# A nanobody against an RNA polymerase sigma factor

The target was an RNA polymerase sigma factor from Planctomycetota, or possibly one domain of it. Sigma factors direct bacterial RNA polymerase to promoters. The site was mostly helical, mixing hydrophobic side chains with charged ones, notably arginines.

Target sequence: MITPLESEHQKVLLRNWARGNRESGEELLRQMLPGIYGLCYRILGRDADAQDAAQETFARMCAEIRKGTEIRDVRKWAATVAMNRSIDMKRVRGREVELEPELAPAAETADPLDRIDGENLRKWMEKLPERYRVVLHHHFYMDMKPQEIAEVMKLEAGTARVLLHRAIAALRKAAGQEKGTTEP

Starting nanobody: QVQLVETGGGLVQAGGSLRLSCAASGSISSIDDMGWFRQAPGKEREFVATIELDDDHTYYADSVKGRFTISRDNGKNMVYLQMHSLKPEDTAIYYCAAAGGLGLFYAGYFDYWGQGTQVTVSS

Structure prediction before any mutation:
Amino acid sequence: MITPLESEHQKVLLRNWARGNRESGEELLRQMLPGIYGLCYRILGRDADAQDAAQETFARMCAEIRKGTEIRDVRKWAATVAMNRSIDMKRVRGREVELEPELAPAAETADPLDRIDGENLRKWMEKLPERYRVVLHHHFYMDMKPQEIAEVMKLEAGTARVLLHRAIAALRKAAGQEKGTTEP
Amino acid sequence: QVQLVETGGGLVQAGGSLRLSCAASGSISSIDDMGWFRQAPGKEREFVATIELDDDHTYYADSVKGRFTISRDNGKNMVYLQMHSLKPEDTAIYYCAAAGGLGLFYAGYFDYWGQGTQVTVSS
């Protein structure tokens, strides 16, 4: 989970990395890994595939930094690359498999995710459509506002707000939060 | 594999109305979203409208909100785009699209596409 204070620290780490501080780059990637892995897992649903997509995302980031490319917002950049790669991977997998999925319990293989999204939130999100899982991941685990989500998911900002509102409502329904009012 | 076929395009005067239909066939139980995109000459394909097939939530581009309505029959076989108050800038090839996941808004997330139907709005 990324807070506003952690986001500013990540900007410092990225700046130092671009100036040649390798330790700053390693720490930045370590901090980002749970969020990026989790995003890939929300799309791919398989630990091995999500690990591959996350590693490729970071390999591209390293290559861009080595080339001197200026990355303005590392959260949005990494989320965009991770989403694109995950969707490409899912399409290749889907074209090669035409059999119905086996009815099996969800694997409990997302151990890195348990530290950042809590057991209850993860369980509730697993009951939601993929589009809601992804937008909720951006909001809760990447600390993105609707405008930032719109950029990463390639939506108009008003549409991103509607999607996020609907996704939060679906999450609350899955959680069974039946007590009175909740405060924003 | 899903096949999509659009009908209902044509020539209409500004201020007029058209209704586009999209017939889906094949492995349609696997799709979660259907929608419409359009492409004007020399421009990139752009989002028009999408409907979630599990709960009928709809989404519209700002440029068509209030003028266009996406709907479907009781299944996943037919999706419609009712267009009112048409403008010359609505002139484009309209594509039906379907996805089994994140296909709400971005053309790159849609897995299946129709051949398109021409809509021309004259002034």

All structures and binding outcomes here were computed predictions, not measurements. Numbering runs sequentially along each chain rather than by an antibody scheme.

Initially, the binder's Asp33 in CDR1 and Glu52 and Asp54 in CDR2 formed salt bridges with target Arg131. CDR2 also reached target Arg166, while CDR3 spanned the surface from target Arg91 to Lys154. Each step was compared with the parent sequence, the best design up to that point.

## CDR3 and CDR2 across the site

Where binder Ala107 was changed to Gly, predicted affinity fell sharply. The alanine had no steady target contact, and the variant could not be placed reliably, so the contacts did not explain the loss.

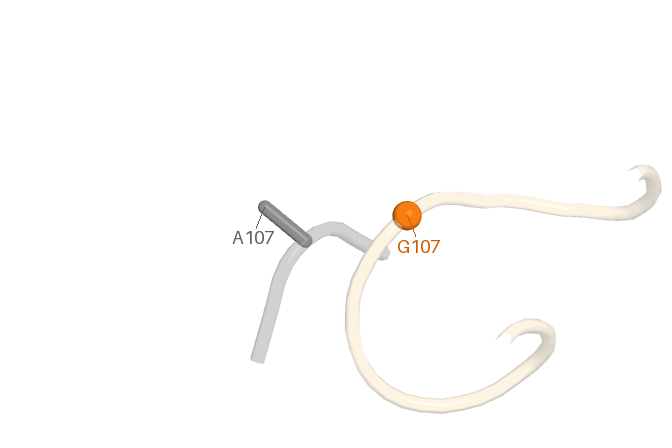
Binder Ala107 to Gly, with the old side chain gray and the new orange; target residues, blue in close-ups, are too distant to appear here. Dashes in these pictures mark polar contacts in a single prediction; only those that persist from model to model count as bonds in the text.

For the binder's Tyr59 to Phe variant, expected binding was weaker than the parent sequence's. The tyrosine had rested against target Thr159, Leu163 and Arg166, hydrogen bonding to the arginine, whereas the variant had no dependable pose. Phenylalanine keeps the ring but lacks the hydroxyl, suggesting that this polar tip mattered.

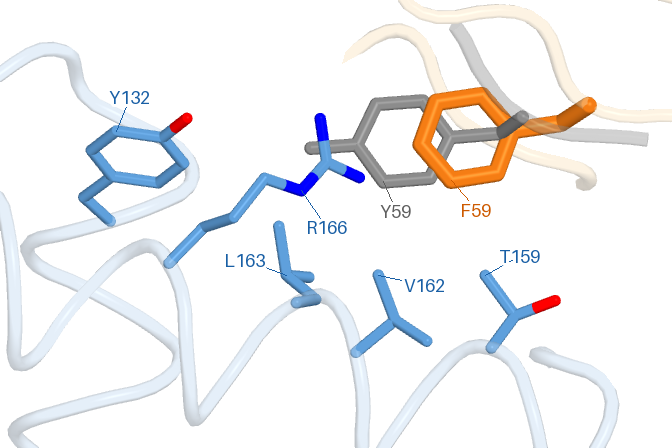
Binder Tyr59 to Phe, near target Thr159, Leu163 and Arg166.

When binder Leu104 was changed to Ala, modelled binding went down. The leucine had touched target Arg131 and Leu163, and a methyl group probably could not cover the same surface, although the variant's placement was uncertain. The starting design remained the parent sequence.

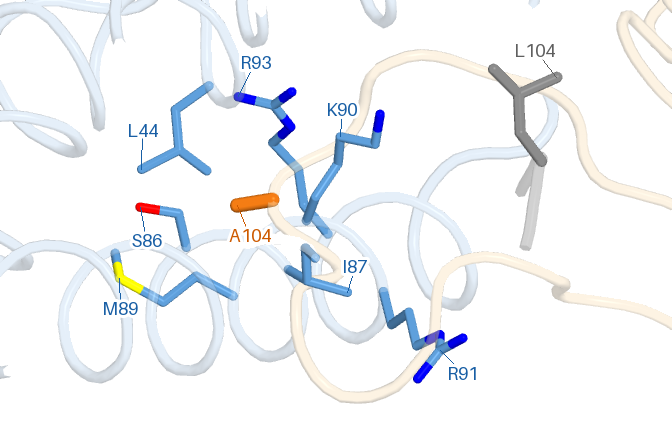
Binder Leu104 to Ala, overlaid on the earlier pose, with target Ile87, Lys90 and Arg91.

Where the binder took Thr58 to Glu and Phe110 to Ser together, predicted affinity climbed. Both old residues had made backbone hydrogen bonds, to target Arg166 and Arg91 respectively. The new glutamate held no steady contact, and the serine only grazed target Arg91.

Elsewhere, binder Tyr106 gained packing against target Met83 and a hydrogen bond to target Asn84, while binder Phe105 exchanged target Leu155 for Arg131. Binder Asp33 and Leu104 lost their interactions with that arginine. The gain may have come from this resettling, and neither replacement could be credited alone. Both were carried forward.

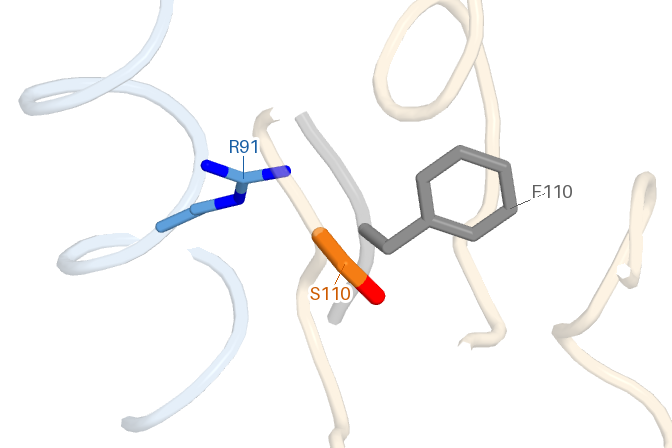
Binder Phe110 to Ser, beside target Arg91.

## The binder's tyrosines and their surroundings

For the binder variant combining Tyr59 to His with Ala99 to Trp, expected binding was far weaker than the parent sequence's. The tyrosine had contacted target Thr159 and Val162 and hydrogen bonded to target Arg166; the alanine had no steady partner. No reliable pose emerged. Histidine's shorter reach, tryptophan's bulk in CDR3, or both could have been responsible.

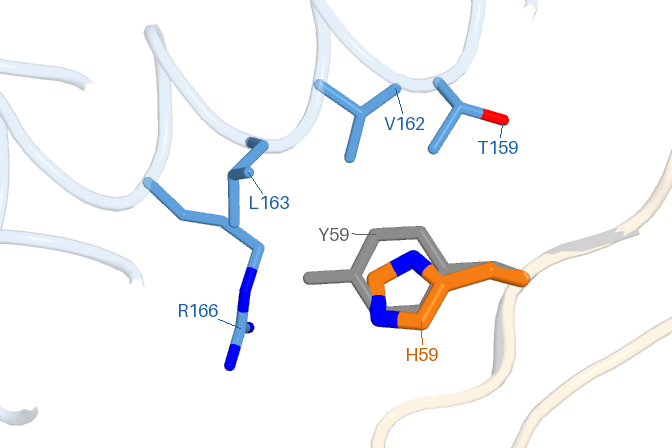
Binder Tyr59 to His, overlaid on the earlier pose, with target Thr159, Val162 and Arg166.

When Tyr106 to Lys and Ser110 to Ala were applied to the binder, modelled binding dropped steeply. The tyrosine had lain against target Met83, Asn84, Ile87 and Met153, hydrogen bonding to the asparagine, while the serine scarcely reached the target. The new contacts were uncertain. A charged lysine plausibly suited this largely nonpolar patch poorly, though its effect was not isolated.

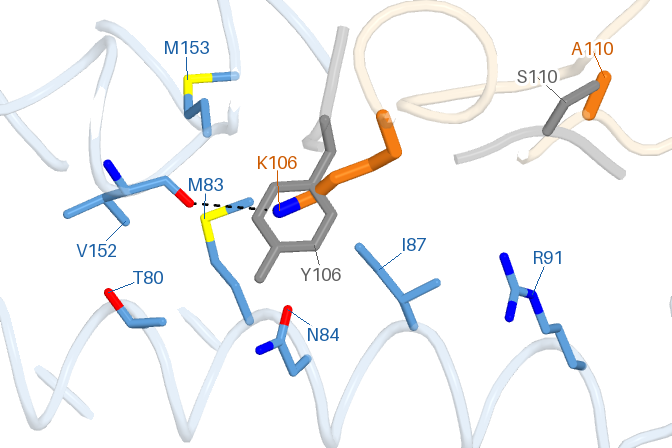
Binder Tyr106 to Lys and Ser110 to Ala, near target Met83, Ile87, Arg91 and Met153.

Where binder Tyr59 was changed to Asp, predicted affinity fell a long way. An acid near target Arg166 might seem attractive, but the variant found no convincing pose. Aspartate is short and lacks the ring that had covered target Thr159 and Val162. Together with the phenylalanine result, this suggested that both ring and hydroxyl were useful.

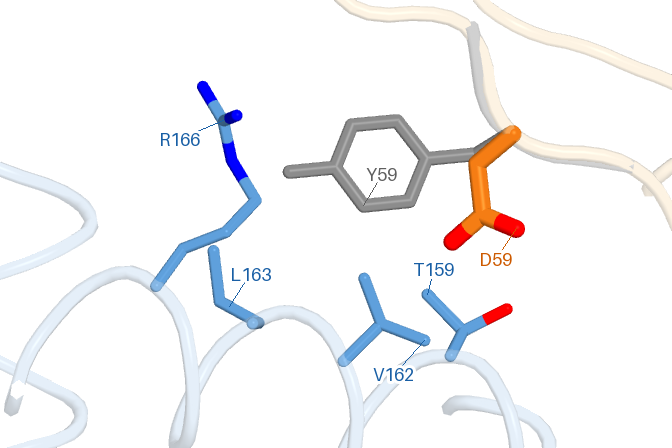
Binder Tyr59 to Asp, overlaid on the earlier pose, with target Thr159, Val162 and Arg166.

For the binder carrying Tyr106 to Asp and Ser110 to Asp, expected binding was much weaker than the parent sequence's. Its pose was unresolved, giving no evidence of a salt bridge where the serine had brushed target Arg91. Trading an aromatic ring for a carboxylate beside target Met83, Ile87 and Met153 probably cost packing, though either replacement could have contributed.

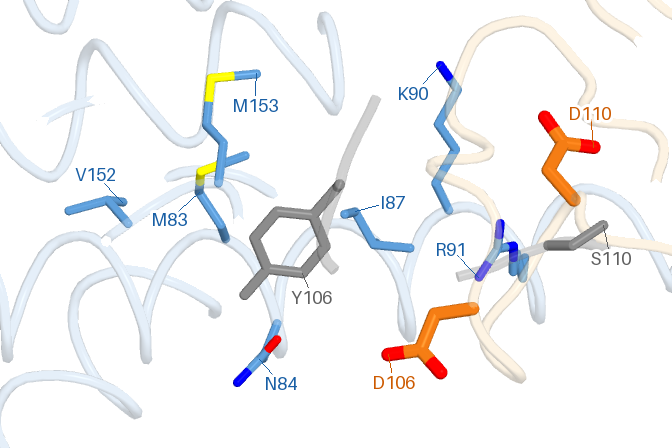
Binder Tyr106 to Asp and Ser110 to Asp, overlaid on the earlier pose, with target Met83, Ile87, Arg91 and Met153.

## CDR3 between target Ile87 and Met153

When Leu102 to Tyr and Tyr109 to Leu were applied to the binder, modelled binding went down sharply. The leucine had sat against target Ile87, Glu130, Arg131 and Val134. The tyrosine had touched target Ile87 and Arg91, hydrogen bonding to the latter. Without a trustworthy new pose, crowding at the first position and lost interactions at the second were both possible explanations.

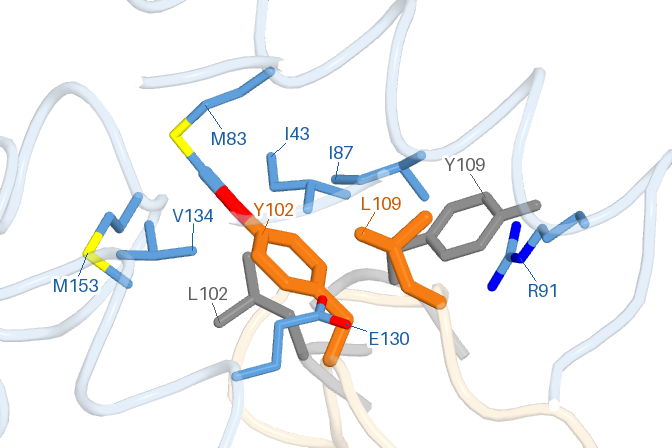
Binder Leu102 to Tyr and Tyr109 to Leu, near target Ile87, Arg91, Glu130 and Val134.

Where the binder took Ala107 to Phe and Ser110 to Asn, predicted affinity plunged. In this parent sequence, the alanine shared a backbone-to-backbone hydrogen bond with target Met153 and touched target Lys154, while the serine only skimmed target Arg91. Such a close backbone approach may have left no room for a phenyl ring, but the variant's pose was uncertain and the two effects were inseparable.

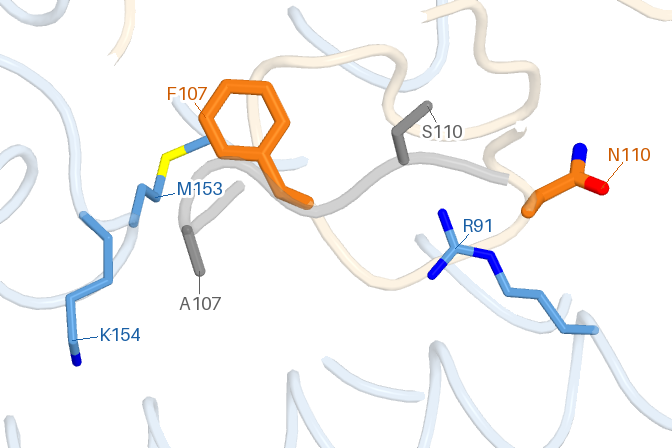
Binder Ala107 to Phe and Ser110 to Asn, overlaid on the earlier pose, with target Arg91, Met153 and Lys154.

For the binder pairing Leu102 to Lys with Tyr106 to Trp, expected binding was far below the parent sequence's. Both old side chains had met target Ile87, and the variant could not be positioned with confidence. A charge near target Val134, or a larger ring near target Met83 and Met153, may have disrupted the fit.

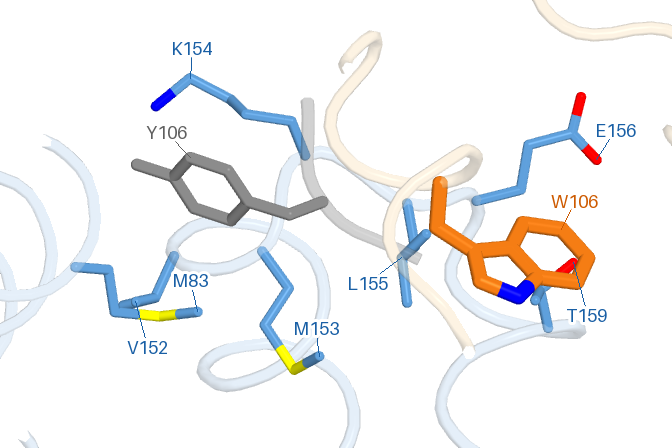
Binder Tyr106 to Trp, overlaid on the earlier pose, with target Met83, Val152 and Met153.

When binder Leu102 was changed to Gly, modelled binding went up greatly. The leucine's packing against target Ile87, Glu130, Arg131 and Val134 shrank to a faint touch on the arginine. However, binder Asp33 regained its salt bridge with target Arg131, and target Tyr132 gained packing from binder Glu52 and a hydrogen bond from binder His57. Binder Tyr106 lost its hydrogen bond to target Asn84, and binder Asp111 its salt bridge with target Arg91.

Removing bulk, or freeing the backbone, may have let the other loops seat better. A side chain with many contacts was therefore not necessarily helpful. This replacement joined the parent sequence.

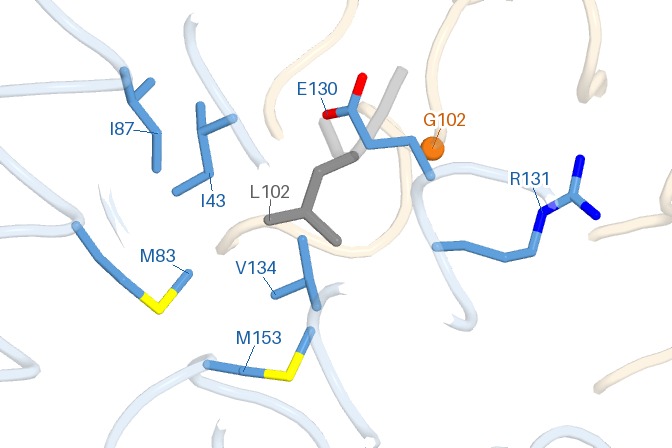
Binder Leu102 to Gly, near target Ile87, Glu130, Arg131 and Val134.

Where binder Ala107 was changed to Gly in this background, predicted affinity rose. Glycine kept the backbone hydrogen bond with target Met153 and gave up packing against target Lys154. The same replacement had been strongly unfavorable in the starting design, which lacked that bond, so glycine perhaps helped only once the loop lay against the target here. It was carried forward.

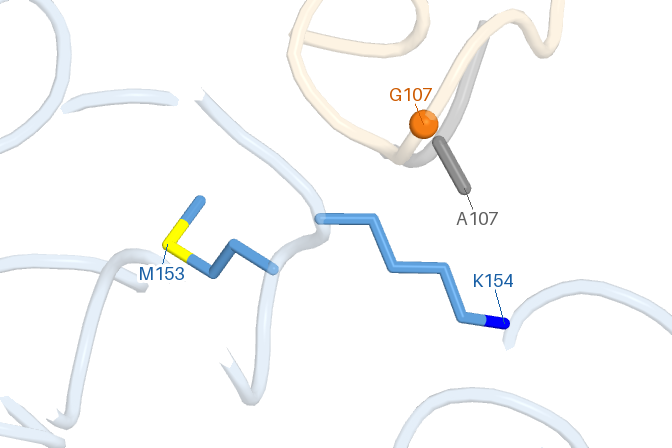
Binder Ala107 to Gly, beside target Met153 and Lys154.

## The flanks near target Arg95 and Tyr132

For the binder's Tyr112 to Thr variant, expected binding was on par with the parent sequence's. The tyrosine had only brushed target Arg95 and threonine made no steady contact, suggesting a peripheral position. The replacement was not kept.

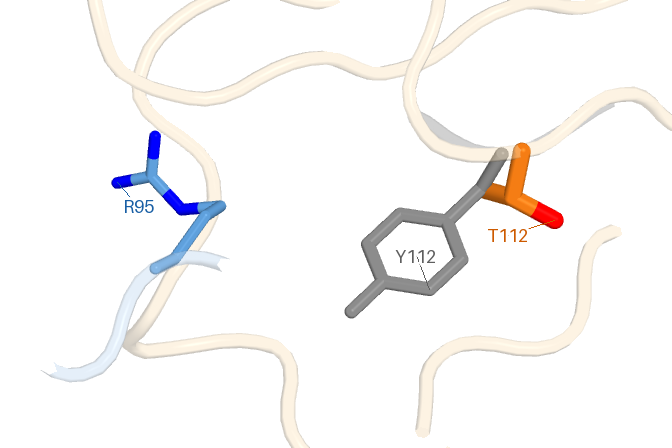
Binder Tyr112 to Thr, beside target Arg95.

When binder His57 was changed to Tyr, modelled binding went down. Both rings lay against target Arg166, but only histidine hydrogen bonded to target Tyr132. The longer tyrosine probably could not position its polar group for that bond, and histidine stayed.

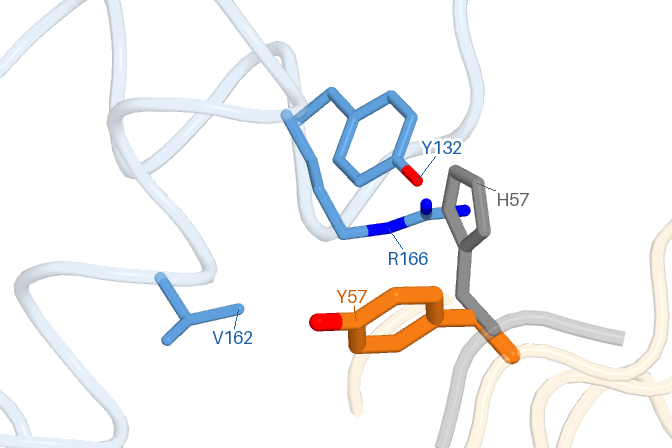
Binder His57 to Tyr, near target Tyr132, Val162 and Arg166.

## The whole interface

The best design carried Thr58 to Glu, Leu102 to Gly, Ala107 to Gly and Phe110 to Ser. Its interface was modelled confidently, and its predicted binding was far stronger than the starting nanobody's.

Final sequence: QVQLVETGGGLVQAGGSLRLSCAASGSISSIDDMGWFRQAPGKEREFVATIELDDDHEYYADSVKGRFTISRDNGKNMVYLQMHSLKPEDTAIYYCAAAGGGGLFYGGYSDYWGQGTQVTVSS

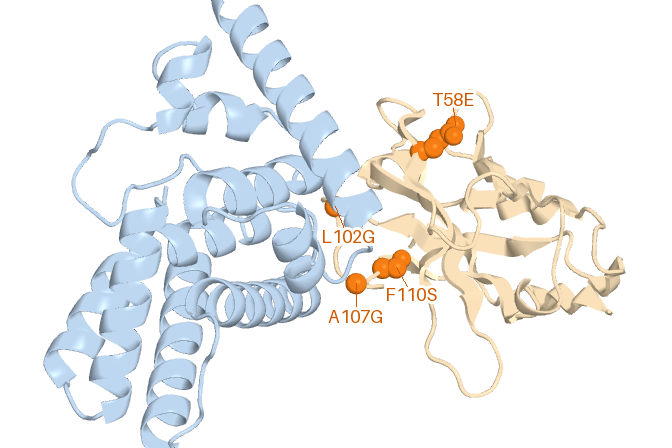
The final complex, with the target pale blue, the binder pale orange and side chains that differ from the start as orange spheres.

The predictions favored a binder with acidic Asp33, Glu52 and Asp54 around target Arg131, although these were never varied. In CDR2, they preferred His57 for its hydrogen bond to target Tyr132, and Tyr59 against target Val162, Leu163 and Arg166.

In CDR3, the favored design relied on aromatic packing. Binder Phe105 met target Arg131 and Leu163, and binder Tyr109 met target Ile87 and Arg91. Binder Tyr106 covered target Met83, Ile87, Val134 and Met153 and hydrogen bonded to target Glu130, taking over some former partners of binder Leu102. Glycine was preferred at binder position 102, and at 107 once the other replacements were present.

The predictions argued against replacing binder Tyr59 or, in the starting design, shortening Leu104. Less certainly, because the evidence came from paired replacements, they also disfavored charge or extra bulk at binder positions 102 and 106, and a large ring at 107.